The target was bacterial phosphoribosyl-AMP cyclohydrolase, or a domain of it: MAKSEKEKLPITRDTIVASLDFSKVADVHEGQTIGLVPAIVQDNTSGRVLMLAFMNAAALEKTIRSGRATFWTRSRKRLWTKGEESGNFMNVVRIEVDCDADTVLLLVEPQGDAKACHTGEESCFYRGFDLKP

The starting binder was a nanobody: QVQLQESGGGLVQAGGSLRLSCAASGTISSIPSMGWYRQAPGKEREFVATINKKGNVNYADSVKGRFTISRDNAKNTVYLQMNSLKPEDTAVYYCAVAVRVSPSSPQRKVYWGQGTQVTVSS

Computed backbone of the complex, before any changes:
């Protein structure tokens, strides 16, 4: 019982930052190495993967507090709430952590025009080709 | 089986500095993450800063540029240097360490200190 209980420790808003492994992805800003985790964004209704972005702990805390998906942008070295300029926010309904504790999954309800991609598409993942036997 | 010993809290004037320390002891093989949280009266406990074994850091926006986290891996000790303190920083500060549940497990159990009061007067 004790071994099983330890292996299934819950993730909560109080423990998620400490539970995540921020050591595998990083950014350098103002002489410090900032730990990041990838964040997969998935439409909670359709199940479609919408985008991939990165979070530091501050981005994750702001996401939890506001209910709106917020990321760390390595290109601009700052927090960025998806939709803050366009109105196409992503309301987060659930946060999951992967089995290695190094990636988060955000289950979201897109708002506004429901455009996840700056190109105007519903998802950033729309260019591709099929594999055939 | 982890014990945490915090020190360094107290009363300080706005603009002043304090340095918090927290030493972890007990049956510990690895502490991937150490950090600080705080809770002001009537508010939820909030993240302040964390540091991992590689020295990668994370700070809350409200303290960035004023607080510096560091750790001594040999002593299993985490420090928080708090400069330019503001009345809004008044809170109970909690040390937190994340310890692997087993050497090969990615899961971490979080241990909390008893907290130390920091009061910043205007």

Numbering is sequential along each chain, not by an antibody scheme. Every verdict on binding came from a computed assessment of the interface, and the structures too were modelled, not measured.

The site combined the target's helical Val17, Ala18 and Ala57, the loop from Leu20 to Val25, and the strand around Thr33, with Leu9 and Asp100 on other loops. The binder's CDR2 paired with the strand, CDR3 lay against Leu9, Ala18 and Asp21, and framework Phe47 covered Val17 and Ala57. The starting design was the first incumbent, the best so far against which each new design was compared.

## Design 1

Val57Gln with Arg108Ile made predicted binding far weaker, and no reliable pose emerged. Binder Val57 had rested on target Gln32 while its backbone hydrogen-bonded to Thr33 and Gly35. Binder Arg108 had formed a salt bridge with target Asp21 and a hydrogen bond to the Leu20 backbone. An isoleucine side chain can do neither, a plausible cost, though the mutations were not separated.

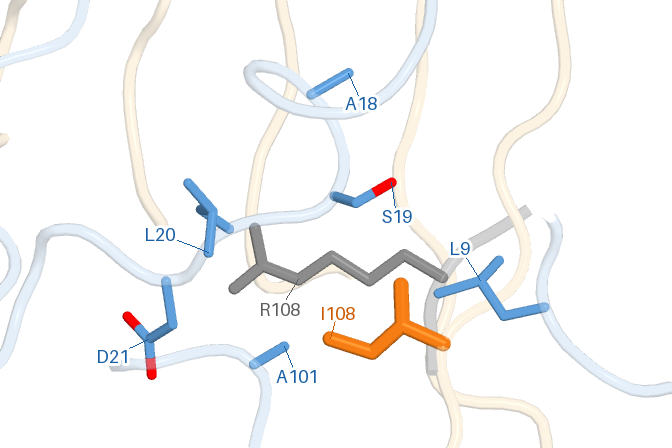
Arg108Ile near target Ser19, Leu20 and Asp21, with the old side chain gray, the new one orange and target residues blue. Each close-up shows one of several predicted models, with close polar atoms joined by dashes; a bond that most other predictions lack is treated as absent in the text.

## Design 2

Ser33Tyr and Arg108Ile together were predicted to impair binding severely. Binder Ser33, in CDR1, had only grazed target Ala18, and the variant could not be placed with confidence. Losing the arginine's polar contacts was again a possible cause, but so was the tyrosine's bulk.

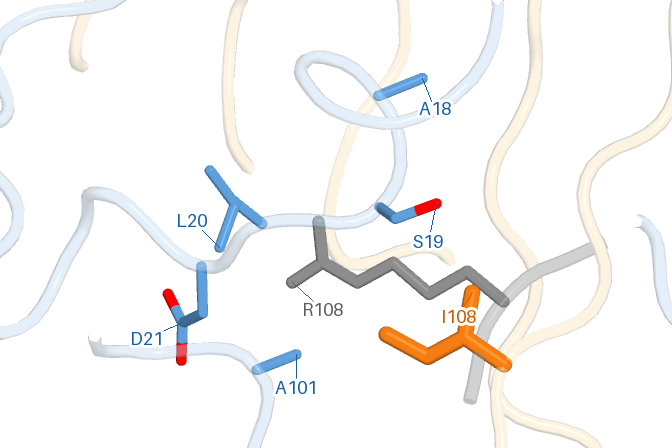
Arg108Ile beside target Ala18, Ser19, Leu20 and Asp21.

## Design 3

With Ala98Glu alone, predicted binding was much weaker. The methyl of binder Ala98, in CDR3, had sat against target Ala18. No dependable pose remained to inspect, but a longer, charged side chain probably fitted poorly against this small nonpolar partner.

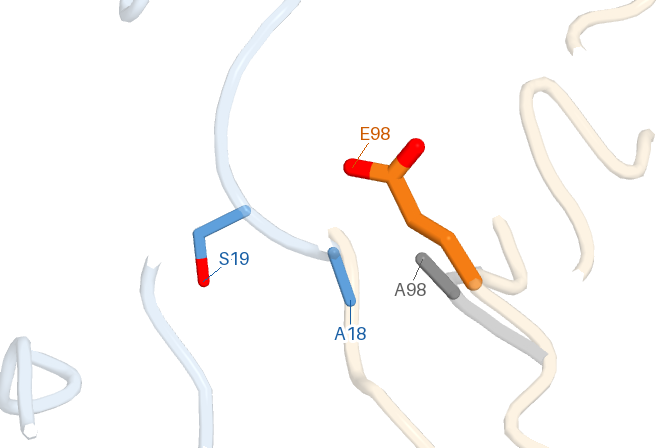
Ala98Glu laid onto the earlier design's pose, with target Ala18 and Ser19.

## Design 4

Combining Val57Ile and Pro106Asn weakened predicted binding sharply and left the pose uncertain. Isoleucine added just one carbon at the binder position facing target Gln32. Binder Pro106 had lain against target Asp100, and replacing its ring may have loosened CDR3, although either mutation could have been responsible.

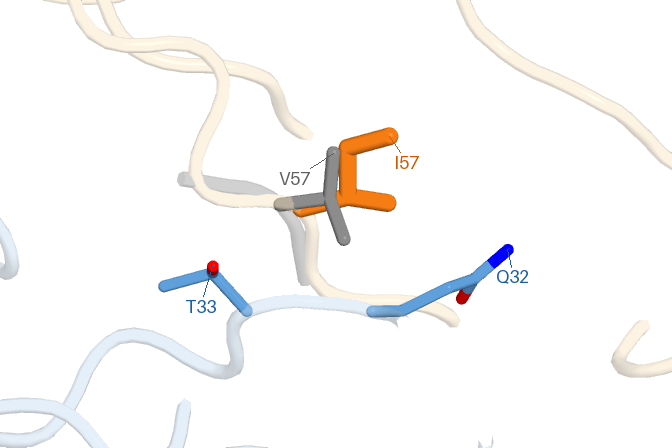
Val57Ile next to target Gln32 and Thr33.

## Design 5

Tyr59Leu plus Pro106Leu was predicted to impair binding greatly. Binder Tyr59, in CDR2, had made only glancing contact with target Gln32 and Ala58. Leucine at 106 kept nonpolar character but gave up proline's backbone restraint. Without a trustworthy pose or single mutations, the cause stayed open.

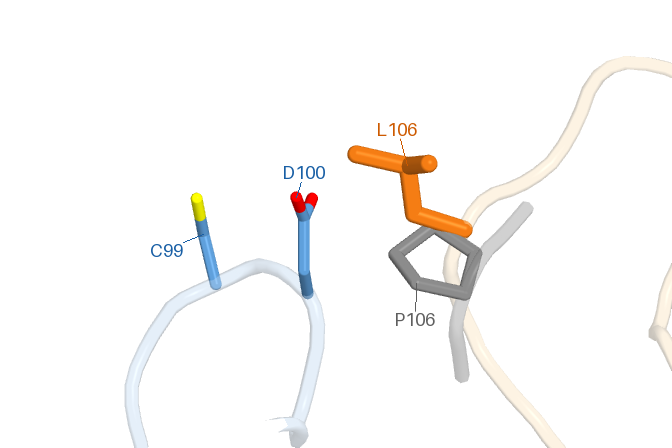
Pro106Leu near target Cys99 and Asp100.

## Design 6

Ala98Val by itself gave far weaker predicted binding. No convincing complex replaced the one in which binder Ala98 touched target Ala18. Valine is uncharged, so charge could not explain both this result and that of glutamate. The simpler inference was that the position tolerated little beyond a methyl group.

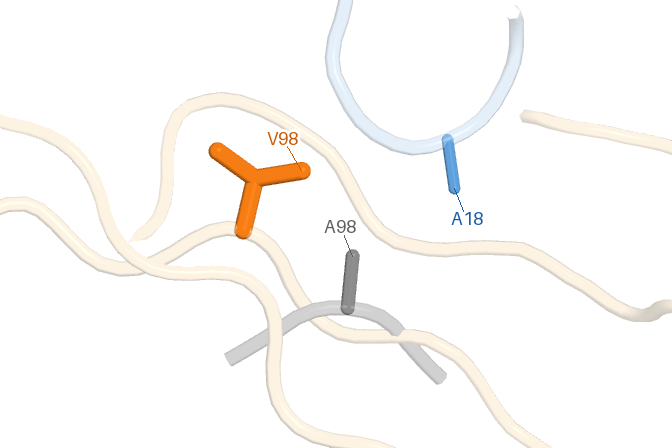
Ala98Val opposite target Ala18.

## Design 7

For Asn52Arg with Val101Ile, predicted binding fell steeply, and the binder found no settled placement. Its CDR2 residue Asn52 had brushed target Phe22 and Ser23, while Val101 in CDR3 had leaned on target Leu9. A long, charged arginine was the more drastic change and may have crowded the target loop.

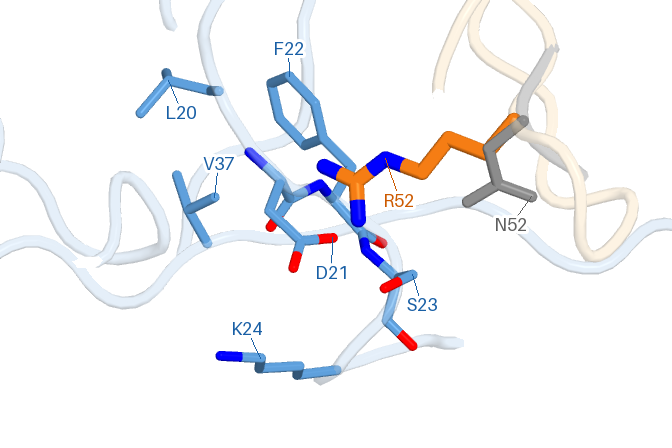
Asn52Arg laid onto the earlier design's pose, near target Asp21, Phe22, Ser23 and Lys24.

## Design 8

Asn52Leu and Lys109Trp were jointly predicted to impair binding heavily. Leucine removed a polar group beside target Phe22 and Ser23, and tryptophan put a rigid ring where binder Lys109 had lain along target Leu9. The pose was too doubtful to show which mattered.

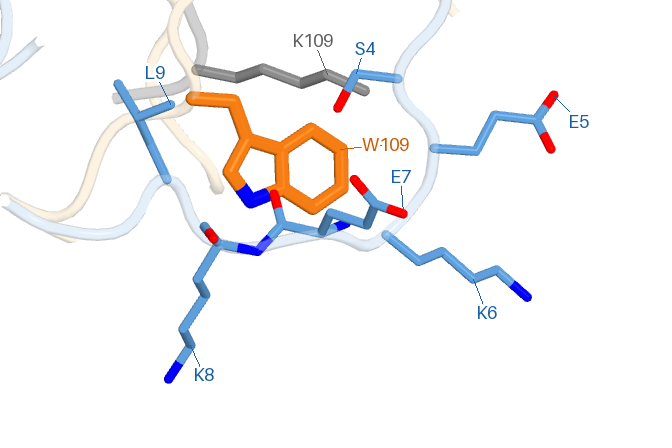
Lys109Trp alongside the target stretch from Ser4 to Leu9.

## Design 9

Ile28Thr with Val57Leu was predicted to improve binding, and this design became the incumbent. Binder position 28, in CDR1, had no lasting target contact before or after. Leu57 kept valine's contact with target Gln32 and the backbone bonds to Thr33 and Gly35. Neighbouring binder Asn56 left target Thr33 and gained a hydrogen bond to the Phe22 backbone. CDR2 may have settled more favorably, but neither mutation could be credited alone.

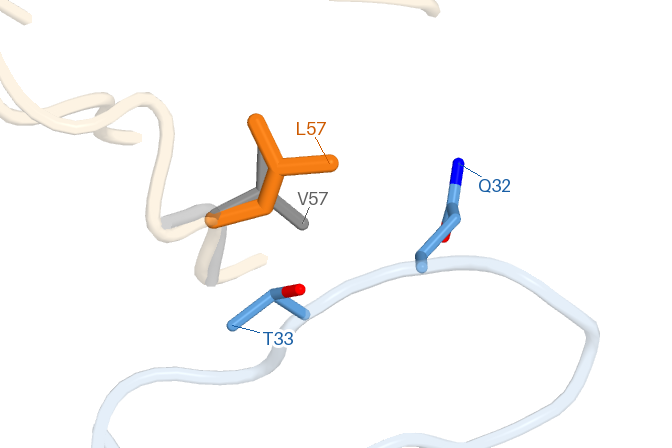
Val57Leu against target Gln32 and Thr33.

## Design 10

Predicted binding was weaker after Tyr59Arg. Like the tyrosine, the arginine scarcely reached target Gln32 and Ala58. Binder Asn56 regained target Thr33 and Pro106 met Cys99, but binder Lys54 lost its contacts with target Ser23, and framework Arg45 lost its salt bridge to target Asp14. The cost therefore seemed indirect, and the new charge found no partner to offset it.

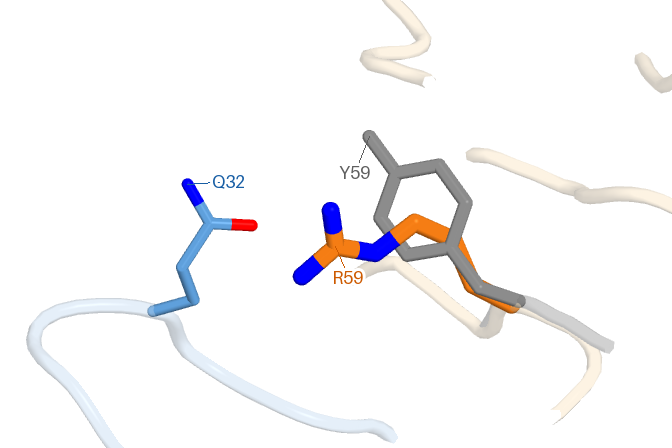
Tyr59Arg near target Gln32.

## Design 11

Pro106Tyr together with Lys109Trp was predicted to impair binding. Binder Tyr106 still lay on target Asp100. Trp109 exchanged lysine's by now faint touch on target Leu9 for Lys6, Glu7 and Lys8, and binder Val2, Leu4 and Val110 also engaged the target's N-terminal stretch. However, the bridge from binder Arg45 to target Asp14 disappeared, as did Lys54's packing on Ser23. New contacts with a possibly mobile chain end apparently did not compensate.

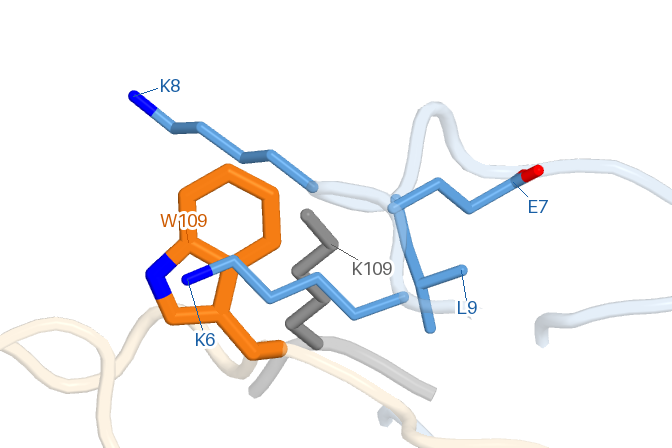
Lys109Trp with target Lys6, Glu7, Lys8 and Leu9.

## Design 12

Asn52Thr alone made predicted binding far stronger, and the design took over as incumbent, retaining Thr28 and Leu57. Where asparagine had only skimmed target Phe22 and Ser23, threonine packed against both. Binder Asn56 added a hydrogen bond to the target Ser23 backbone, and framework Tyr37 closed onto target Val17 and Ala18, though binder Lys54 no longer rested on Ser23. Threonine's compact shape, with a methyl and a hydroxyl, probably let the surfaces seat more closely. That would also fit the results of designs carrying the larger arginine or leucine here.

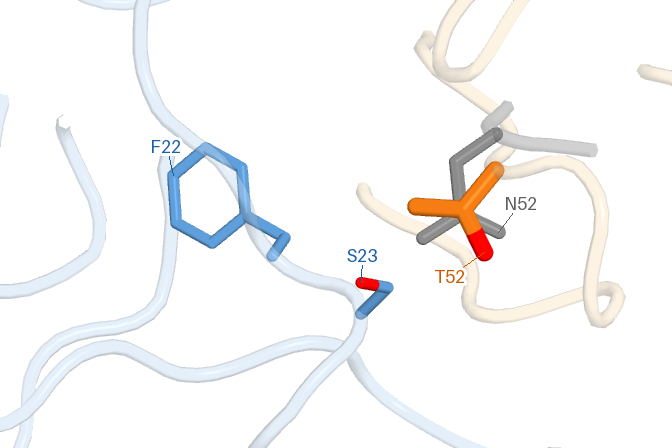
Asn52Thr against target Phe22 and Ser23.

## Design 13

Leu57Trp with Ala98Leu left predicted binding much weaker. Binder Trp57 preserved the strand pairing and spread over target Gln32, Thr33 and Ile34. Leu98 reached target Ser19, Leu20 and Asp21, where alanine had by then only grazed Ala18, and binder Arg108 lost its packing on Asp21. Leucine may have intruded on the arginine's space, consistent with the earlier enlargements at 98, but a cost from tryptophan could not be excluded.

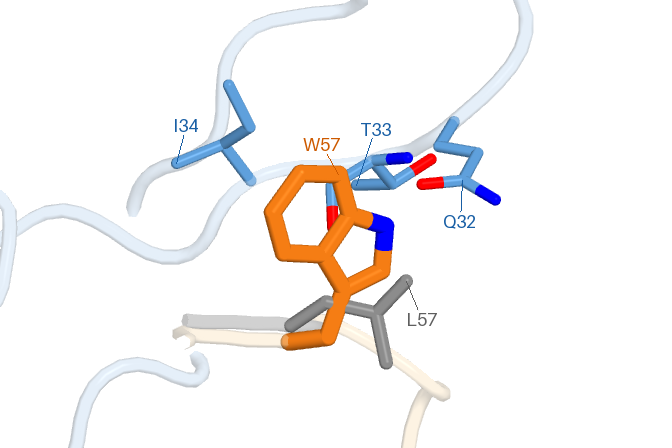
Leu57Trp over target Gln32, Thr33 and Ile34.

## Design 14

Asn56Tyr and Val110Trp were predicted to impair binding by a wide margin. Binder Tyr56 touched target Ser23, Ala26, Thr33 and Gly35 but gave up asparagine's hydrogen bonds to the Phe22 and Ser23 backbone. Trp110 kept valine's contact with target Ala18 and lost Ser19. Binder Tyr37 also came off Ala18, and Lys109 off Leu9. Either ring may have disturbed a close fit.

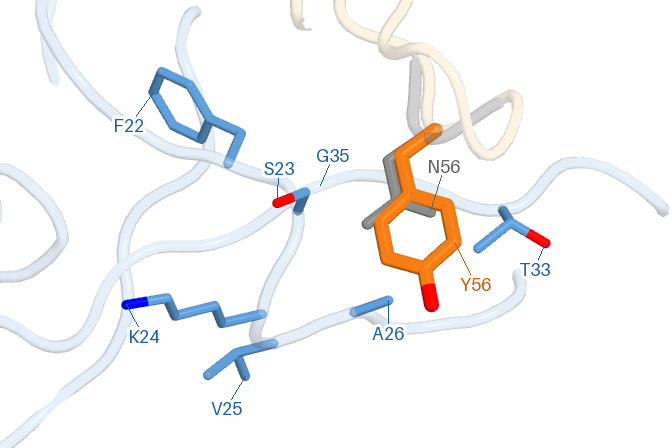
Asn56Tyr among target Phe22, Ser23, Ala26, Thr33 and Gly35.

## Design 15

Val101Ile left predicted binding essentially unchanged, so the incumbent stayed. Both side chains rested on target Leu9, and the extra carbon added no contact. This tolerance pointed to Asn52Arg as the likelier problem in design 7, although the background differed.

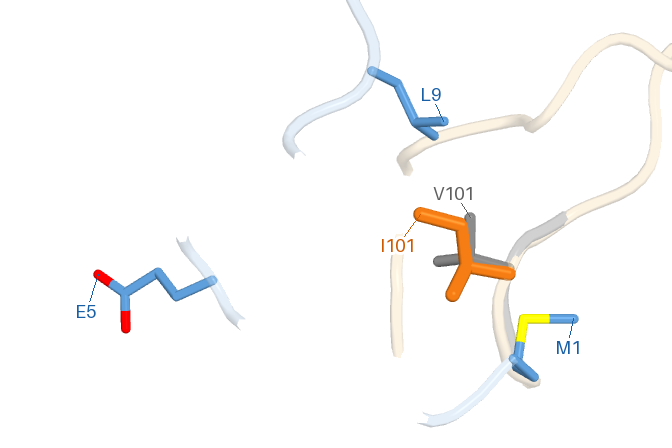
Val101Ile near target Met1, Glu5 and Leu9.

## What the predictions favor

Design 12 was the best overall, carrying Ile28Thr, Asn52Thr and Val57Leu. Its interface was confidently modelled, and its predicted binding was far stronger than at the start.

Final sequence: QVQLQESGGGLVQAGGSLRLSCAASGTTSSIPSMGWYRQAPGKEREFVATITKKGNLNYADSVKGRFTISRDNAKNTVYLQMNSLKPEDTAVYYCAVAVRVSPSSPQRKVYWGQGTQVTVSS

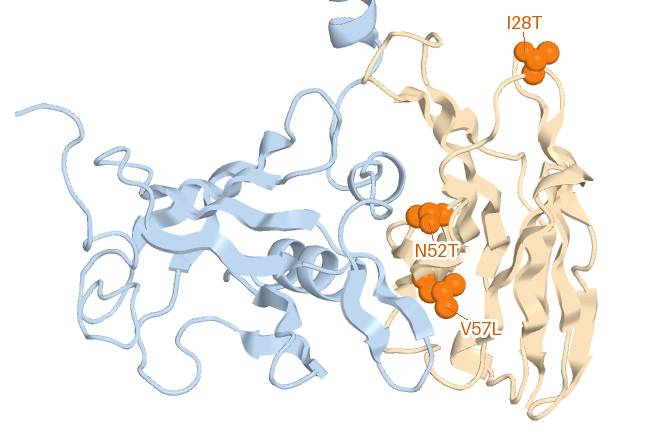
The final complex, with the target pale blue, the binder pale orange and the side chains that differ from the start as orange spheres.

The predictions favored a close-fitting CDR2: compact threonine at 52 against target Phe22 and Ser23, asparagine at 56 bonding to their backbone, and leucine at 57 beside Gln32, with its main chain paired to Thr33 and Gly35. Binder Asn58 added bonds to the backbone of target Gly35 and Ala57. Aromatic framework residues Tyr37 and Phe47 covered the nonpolar patch of target Val17, Ala18 and Ala57, while binder Arg45 and Arg108 matched target Asp14 and Asp21. In CDR3, the preferred pattern was alanine at 98, valine or isoleucine at 101 against target Leu9, proline at 106 by Cys99 and Asp100, and valine at 110 on Ala18 and Ser19.

The clearest things to avoid were a larger side chain at binder position 98 and arginine at 59. Replacing Arg108 or Pro106, lengthening 52, or placing bulky rings at 33, 56, 57, 109 or 110 also went with weaker predicted binding, though only in paired mutations. Extra bulk often added contacts, but the predictions favored modest side chains that kept the backbone hydrogen bonds and salt bridges intact.